# Designing a minibinder for a Haladaptatus universal stress protein

The target was a nucleotide-binding universal stress protein of the UspA family, from Haladaptatus.

Target sequence: MTRRLLIAVDDSEPARKAVEHVLRLFPKDTIVALHVTDPLGESYGERDDSPEIFDWVRERADEHGATVETVTESGDTAETVVQFSDENDIDQLFVGSHGRSGVSRILLGSVAETLVRNSPVPVTVVR

Starting binder: MRREVQRDADGNVLFEVDLDRLSPVAGKYPTIEVRESPDDPDLVEVIYRDEDGNEVTTFFLKRR

Predicted starting complex, target first:
């Protein structure tokens, strides 16, 4: 059974680093990139079927010989990621984090902290 | 099978981690450190460095 790896993404440098990390190391696993749209900005979410990060993800996947599924959902980011992980047989969740290499403490944003504490699967934070 | 045992300053076992089971990605990393999170003793951090020196951390709760 192929592992299913989820990357929670937004259009940020930490998210791009997380994607590159997963694609480099696990190109033969099933990889799902999930973007969660903020409901307060709903006027743009339903029309934006391909956020900028997804174009970049697809390009990087091609370069690494990987196949990635891209998914957009709407709702509270952390709750949606946790629910998606539980409902889609995700084996491991990846998120980006701000922080410098070699720092003994990871500075987690509120979303990442919620995911770490509530995820049904292990959460890997990429710096 | 790769197992790590975390001990306190007196040598007592605090927890044990089966890396092959709890972190399916562990086999890709040459350097692995296991510790309690400095922010929450109920969280365990498994800290990996890849061949390029990039560091990632996998979090899980001690026995729920």
């Amino acid at each position: 059974m192929t592992r299913r790896l989820l990357i929670a993404v937004d259009d940020s440098e930490p998210a791009r680093k997380a994607v590159e990390h997963v694609l480099r190391l696990f190109p033969k696993d099933t990889i799902v990139a999930l973007h969660v749209t903020d409901p307060l900005g709903e006027s743009y979410g339903e029309r934006d079927d391909s956020p900028e990060i997804f174009d970049w993800v697809r390009e990087r996947a091609d370069e690494h010989g990987a196949t990635v599924e891209t998914v957009t959902e709407s709702g509270d980011t952390a709750e949606t990621v946790v629910q998606f992980s539980d409902e889609n047989d995700i084996d491991q969740l990846f998120v980006g984090s701000h922080g410098r290499s070699g720092v003994s403490r990871i500075l987690l944003g509120s979303v990442a902290e919620t995911l770490v504490r509530n995820s049904p699967v292990p959460v890997t934070v990429v710096r | 099978m790769r197992r790590e045992v975390q001990r306190d300053a007196d040598g007592n076992v605090l927890f044990e981690v089966d890396l092959d089971r709890l972190s399916p990605v562990a086999g890709k990393y040459p350097t692995i450190e296991v510790r309690e999170s400095p922010d929450d003793p109920d969280l365990v951090e498994v800290i990996y460095r890849d061949e390029d020196g990039n560091e990632v951390t996998t979090f899980f709760l001690k026995r729920r």

Every structure and every effect on binding described here was computed, not measured.

## Around the target's Arg127 and His21

The first candidate combined V25I and E55K, and predicted binding was weaker. In the starting binder, Val25 rested against the target's Phe26, Gln92 and Phe94, while Glu55, on the binder's sixth strand, formed a salt bridge with target Arg127. Lysine would put like charges together there, a plausible cost, but the candidate had no reliable pose to confirm it.

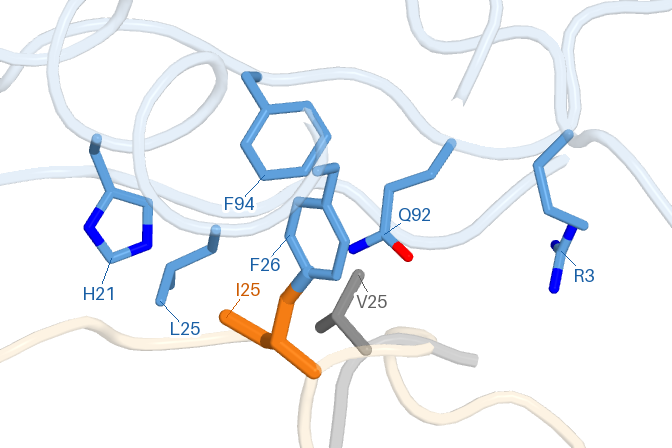
V25I near target Phe26, Gln92 and Phe94, with the old side chain gray, the new one orange and target residues blue. Here and below, any dashes link polar atoms that lie close in one sampled model; the text follows the consensus of the predictions, so the two can differ.

L22I with E55A was expected to hurt. The binder's loop residue Leu22 had only grazed target Pro122, so losing the acid opposite Arg127 seemed the likelier cause. Again, the binder's placement was too uncertain to read new contacts.

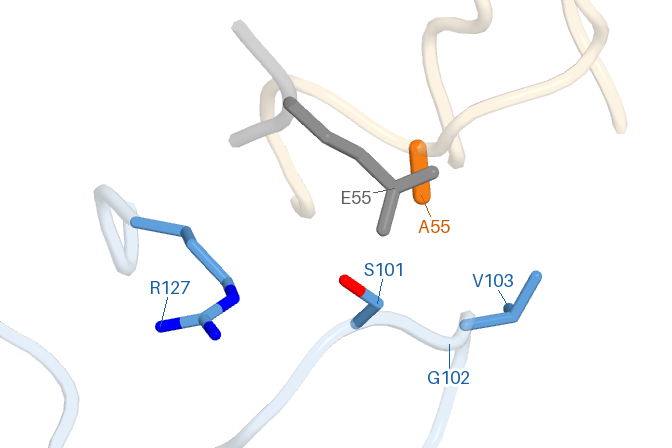
E55A beside target Arg127.

E55D and F59M together left computed binding about level. The shorter Asp55 kept the salt bridge to target Arg127. Binder Phe59 had lain against target Val116 and Val125 and hydrogen-bonded to Val123, backbone to backbone. In a shifted pose, Met59 touched Pro122 instead, and binder Val56 gained a backbone bond with Arg127, so gains may have offset losses. Neither mutation was kept.

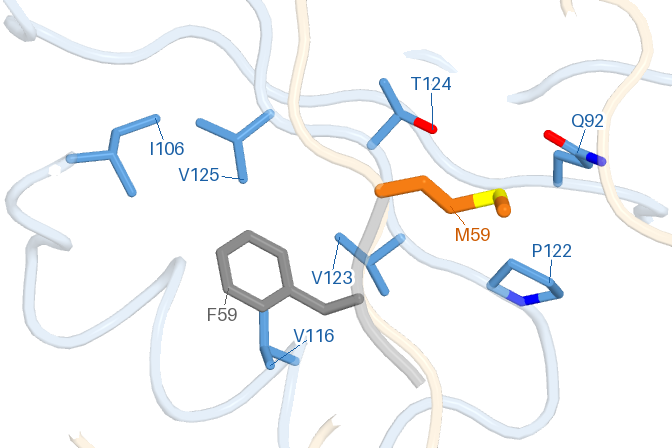
F59M among target Val116, Pro122, Val123 and Val125.

With Y29Q and D50S, computed binding went down. The binder's Tyr29 had hydrogen-bonded to target His21 and leaned on it and Leu25, while Asp50 paired with Arg24 of the same target helix. Removing both a ring and a charge probably loosened that grip, though no dependable pose emerged.

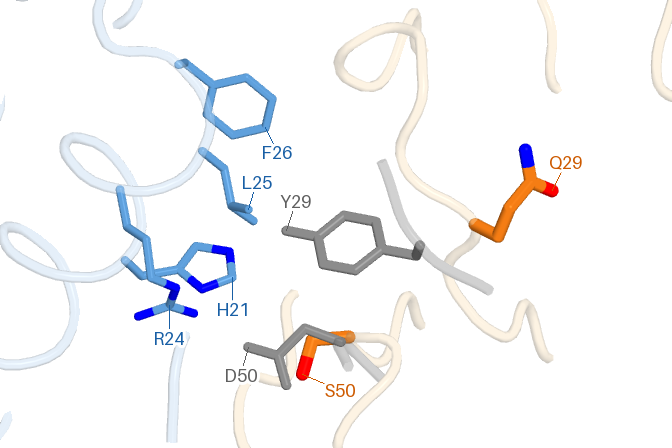
Y29Q and D50S laid onto the earlier design's pose, near target His21, Arg24 and Leu25.

## The target's Arg3 and Phe26

A9S plus L61P gave stronger predicted binding and became the best design so far. Binder position 9, in a loop, had no steady target contact before or after, and Pro61 gave up the leucine's faint touch on target Arg117. The pose moved, with the backbones of binder Arg21 and Ser23 replacing that of Pro24 as partners for target Arg3. The mutated residues' own contacts did not explain the gain.

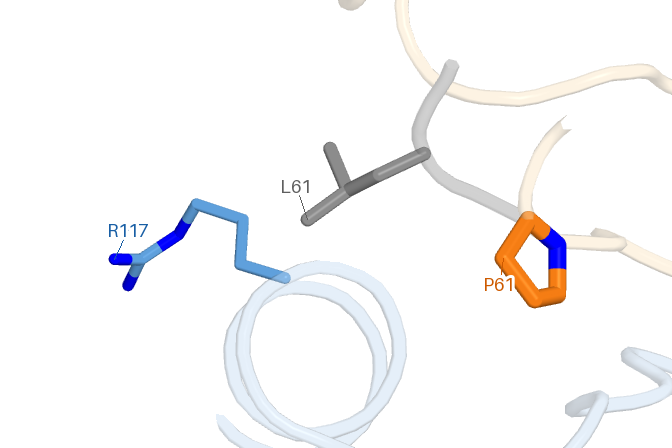
L61P near target Arg117.

Adding V25I and F60L was predicted to be harmful. Binder Ile25 reached target Phe26 and Gln92, improving on valine's now marginal contact, but Leu60 hardly met the target's Pro122, where Phe60 had rested. The pose shifted, gaining salt bridges elsewhere while losing the backbone bonds to target Arg3 and binder Tyr48's bond to His21. Aromatic rings sit well against proline, which may have favored Phe60.

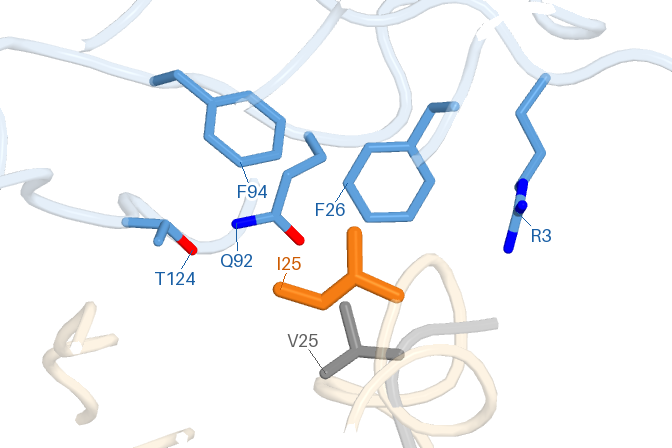
V25I near target Phe26 and Gln92, with the old binder laid onto the new pose.

Next came L22P with T31E, and predicted binding was far stronger. Both were carried forward, although neither new loop residue touched the target steadily. Leu22 had brushed target Arg3, Phe26 and Gln92, and Thr31 had made no steady contact. In the new pose, the binder's first strand took over this patch: Gln6 lay against Phe26 and hydrogen-bonded to Gln92, and the backbone of Arg7 bonded to Arg3. Proline restricts backbone shape and may have encouraged the rearrangement, but its effect could not be separated from that of Glu31.

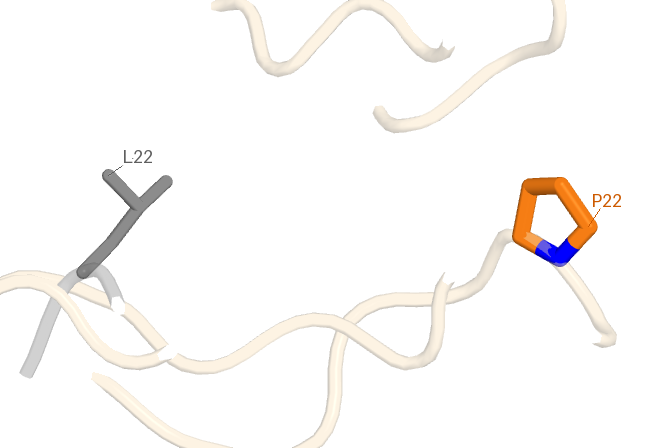
L22P with the old binder laid onto the new pose, and no target residue close enough to draw.

D8N and P24L were expected to help, and both joined the best design so far. Binder Asp8 had rested on target Leu25, whereas Asn8 hydrogen-bonded through its backbone to target Arg3. Position 24 had no steady contact either way. A neutral amide may have settled more easily than an acid near that hydrophobic surface, though an indirect effect of Leu24 remained possible.

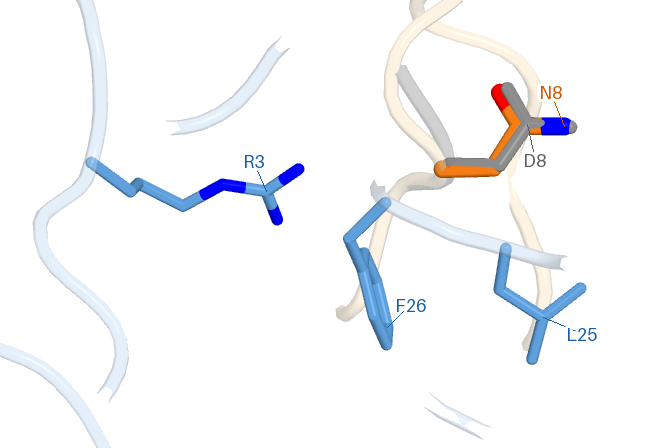
D8N near target Arg3, Leu25 and Phe26.

## The target's strand edge and its flanks

Computed binding fell sharply with Q6D and N54Q. Binder Gln54 kept asparagine's contacts with target Lys17 and Val126. Asp6, however, exchanged glutamine's contacts with target Phe26 and Gln92 for a salt bridge to Arg3, and nearby Asn8 and Ser9 lost hydrogen bonds to Arg3 and Asp29. This pointed to position 6, where a short acid seemed a poor substitute for a longer amide that could both pack and hydrogen-bond.

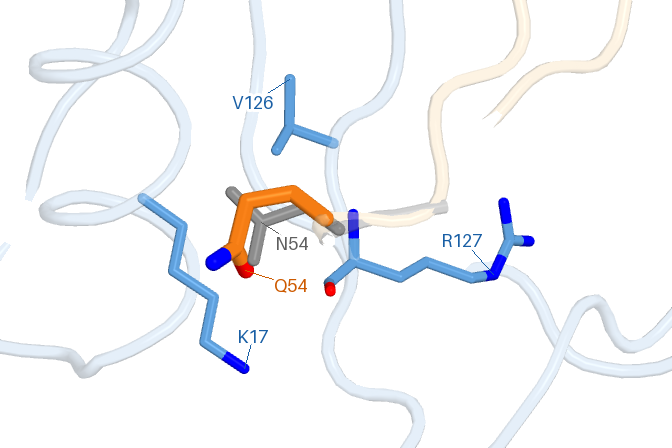
N54Q beside target Lys17 and Val126.

F59L with F60R made predicted binding much weaker. Binder Leu59 kept the backbone bond to target Val123 and the contact with Val116, but no longer reached Val125. Arg60 still lay against Pro122, while binder Asn8 lost its bond to Arg3 and Arg64 left Pro120. The broad rings probably covered this nonpolar surface better than a smaller or charged side chain could.

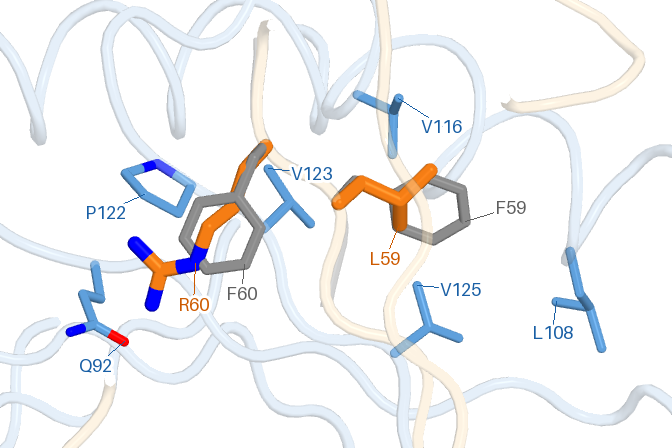
F59L and F60R near target Val116, Pro122 and Val125.

The pair N8I and N54E was expected to hurt badly. Binder Ile8 settled on target Leu25 without the backbone bond to Arg3, and its neighbors lost hold too: Ser9 of target Phe26 and Asp29, and Asp10 of Lys28. Glu54 gained a salt bridge with target Lys17 but left Val126. The branched isoleucine may have distorted the loop, at a cost the new charge pair could not repay.

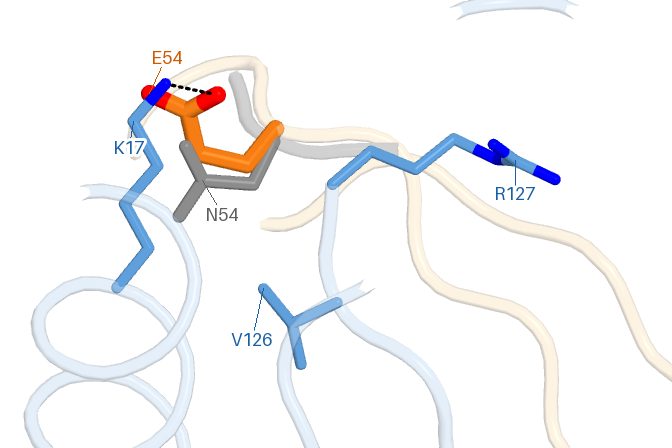
N54E near target Lys17 and Val126.

Predicted binding weakened with D10R and D50T. Binder Asp10 had formed a salt bridge with target Lys28, while Arg10, sharing the lysine's charge, found no steady partner. Asp50, which by now hydrogen-bonded to target His21, became a threonine that scarcely reached it. Binder Tyr48 lost its bond to His21 as well, suggesting that Asp50 helped organize this spot.

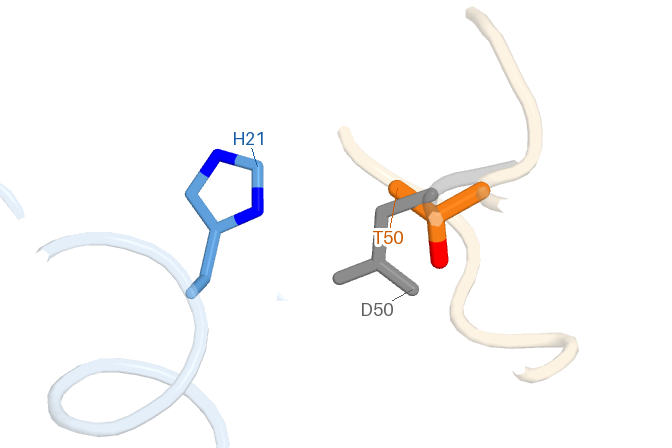
D50T beside target His21.

For E55D with P61I, computed binding dropped. Binder Glu55 now lay along target Arg127 and paired with its backbone, but Asp55 made only glancing contact. Ile61 met target Pro122, where proline had just skimmed Pro120. The pose shifted, passing the Arg127 backbone bond to binder Val56 and breaking the holds of Asn8 on Arg3 and Tyr48 on His21. Aspartate had been tolerated earlier, so either length mattered more in this pose or losing Pro61 was responsible.

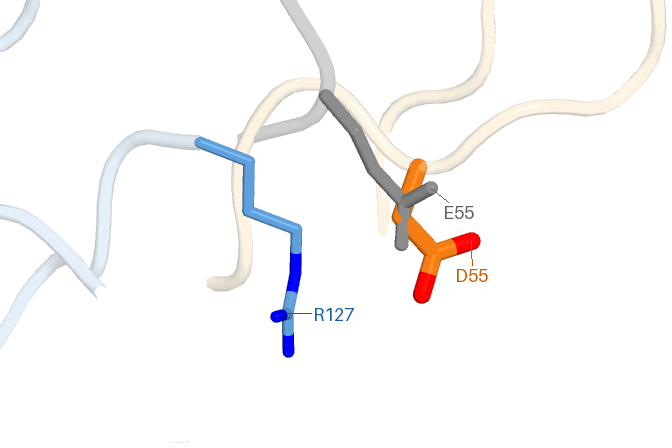
E55D beside target Arg127.

## Rim loops and the hydrophobic center

D39Y and D50L were predicted to be harmful. The binder's loop residue Asp39 had hardly touched target Arg117, whereas Tyr39 bonded to it through the backbone and lay against Leu108 and Glu113. But Leu50 could not replace aspartate's hydrogen bond to target His21, and Tyr48's bond vanished again. Those losses probably outweighed the added surface.

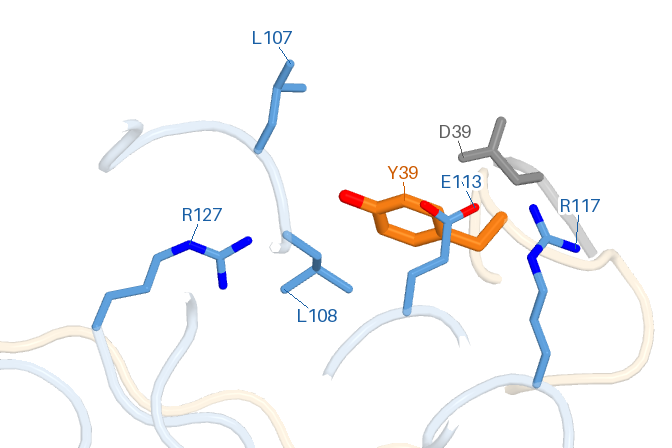
D39Y among target Leu108, Glu113 and Arg117.

D10E with N54H left predicted binding essentially unchanged and was not kept. Binder Glu10 lost the salt bridge to target Lys28, and His54 held Lys17 but not Val126. Both lost contacts therefore looked dispensable, which cast more suspicion on the changes at positions 6, 8 and 50 in earlier pairs.

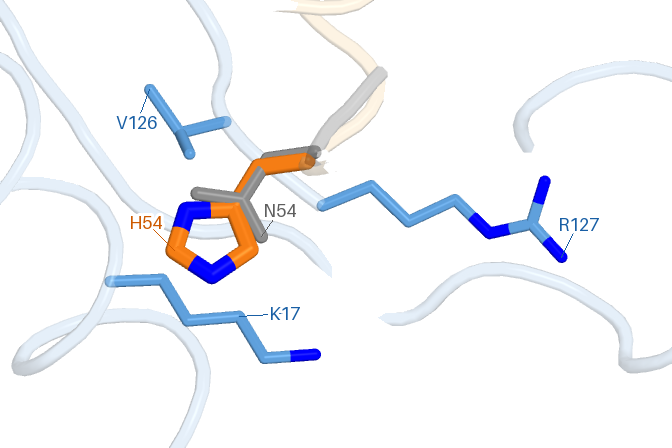
N54H near target Lys17 and Val126.

D40Y plus R64K was predicted to be harmless, but no improvement, and was set aside. Binder Tyr40 spread over target Glu113, Val116 and Arg117, where aspartate had no steady contact. Lys64 lost arginine's hydrogen bond to the backbone of target Ser119 and its contact with Pro120. The effects may have cancelled, or both may have been small.

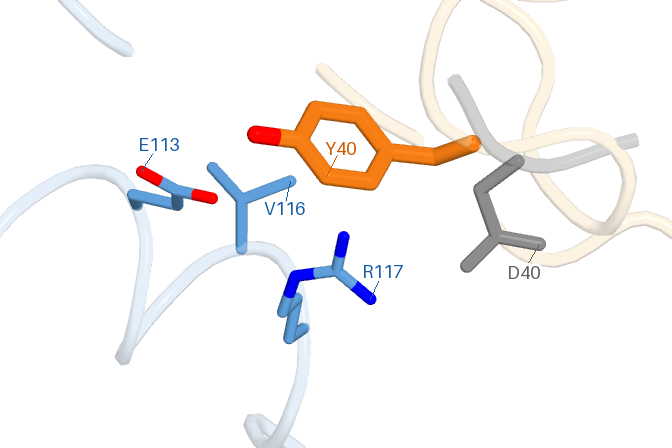
D40Y near target Glu113, Val116 and Arg117.

With V56A and F59L, predicted binding was weaker. Binder Val56 had bridged target His21 and Val126, but alanine reached only His21. Leu59 again missed Val125. Both mutations trimmed hydrophobic bulk from the binder's sixth strand, probably leaving the interface less well filled.

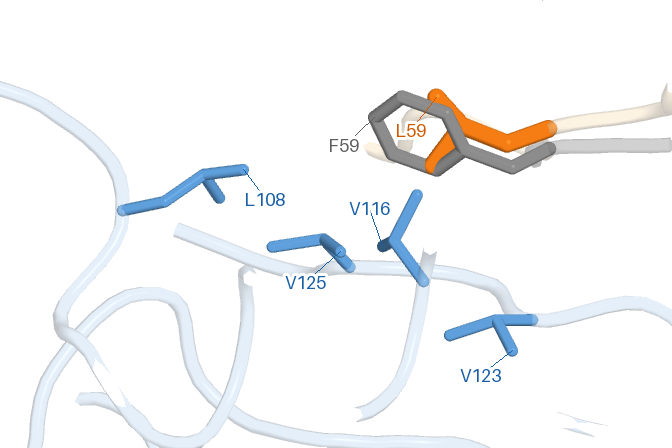
F59L near target Val116 and Val125.

## What this target wants from a binder

The best design overall carried D8N, A9S, L22P, P24L, T31E and L61P. Its predicted binding was far stronger than the starting binder's, and its interface was modelled with confidence.

Final binder: MRREVQRNSDGNVLFEVDLDRPSLVAGKYPEIEVRESPDDPDLVEVIYRDEDGNEVTTFFPKRR

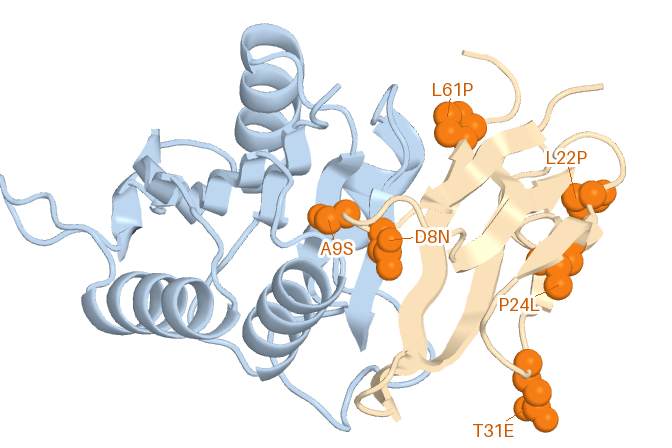
The final complex, with the target pale blue, the binder pale orange and side chains that differ from the start as orange spheres.

The predictions favored a binder strand paired with the target's Val123, Val125 and Arg127 through the backbones of positions 59, 57 and 55. Along it, they preferred a long acid at 55, valine at 56 against target Val126, and phenylalanines at 59 and 60 over target Val116, Val125 and Pro122. Binder Thr58 added a hydrogen bond to target Thr124.

Beside that strand, the models favored hydrogen-bonding side chains for target His21, supplied by binder Tyr48 and Asp50. At the target's Arg3 and Leu25 to Asp29, they favored neutral polar residues: Gln6, Asn8 and Ser9, the last making many contacts in the final pose. Binder Pro22 and Pro61 arrived with predicted gains despite little direct contact, perhaps by shaping the backbone.

Because mutations came in pairs, these preferences remain inferences. The predictions argued against shrinking the central hydrophobic residues, replacing Asp50, removing the acid at 55, or placing an acid at 6 or isoleucine at 8. New salt bridges and rim tyrosines brought no net predicted gain in candidates that gave up established contacts.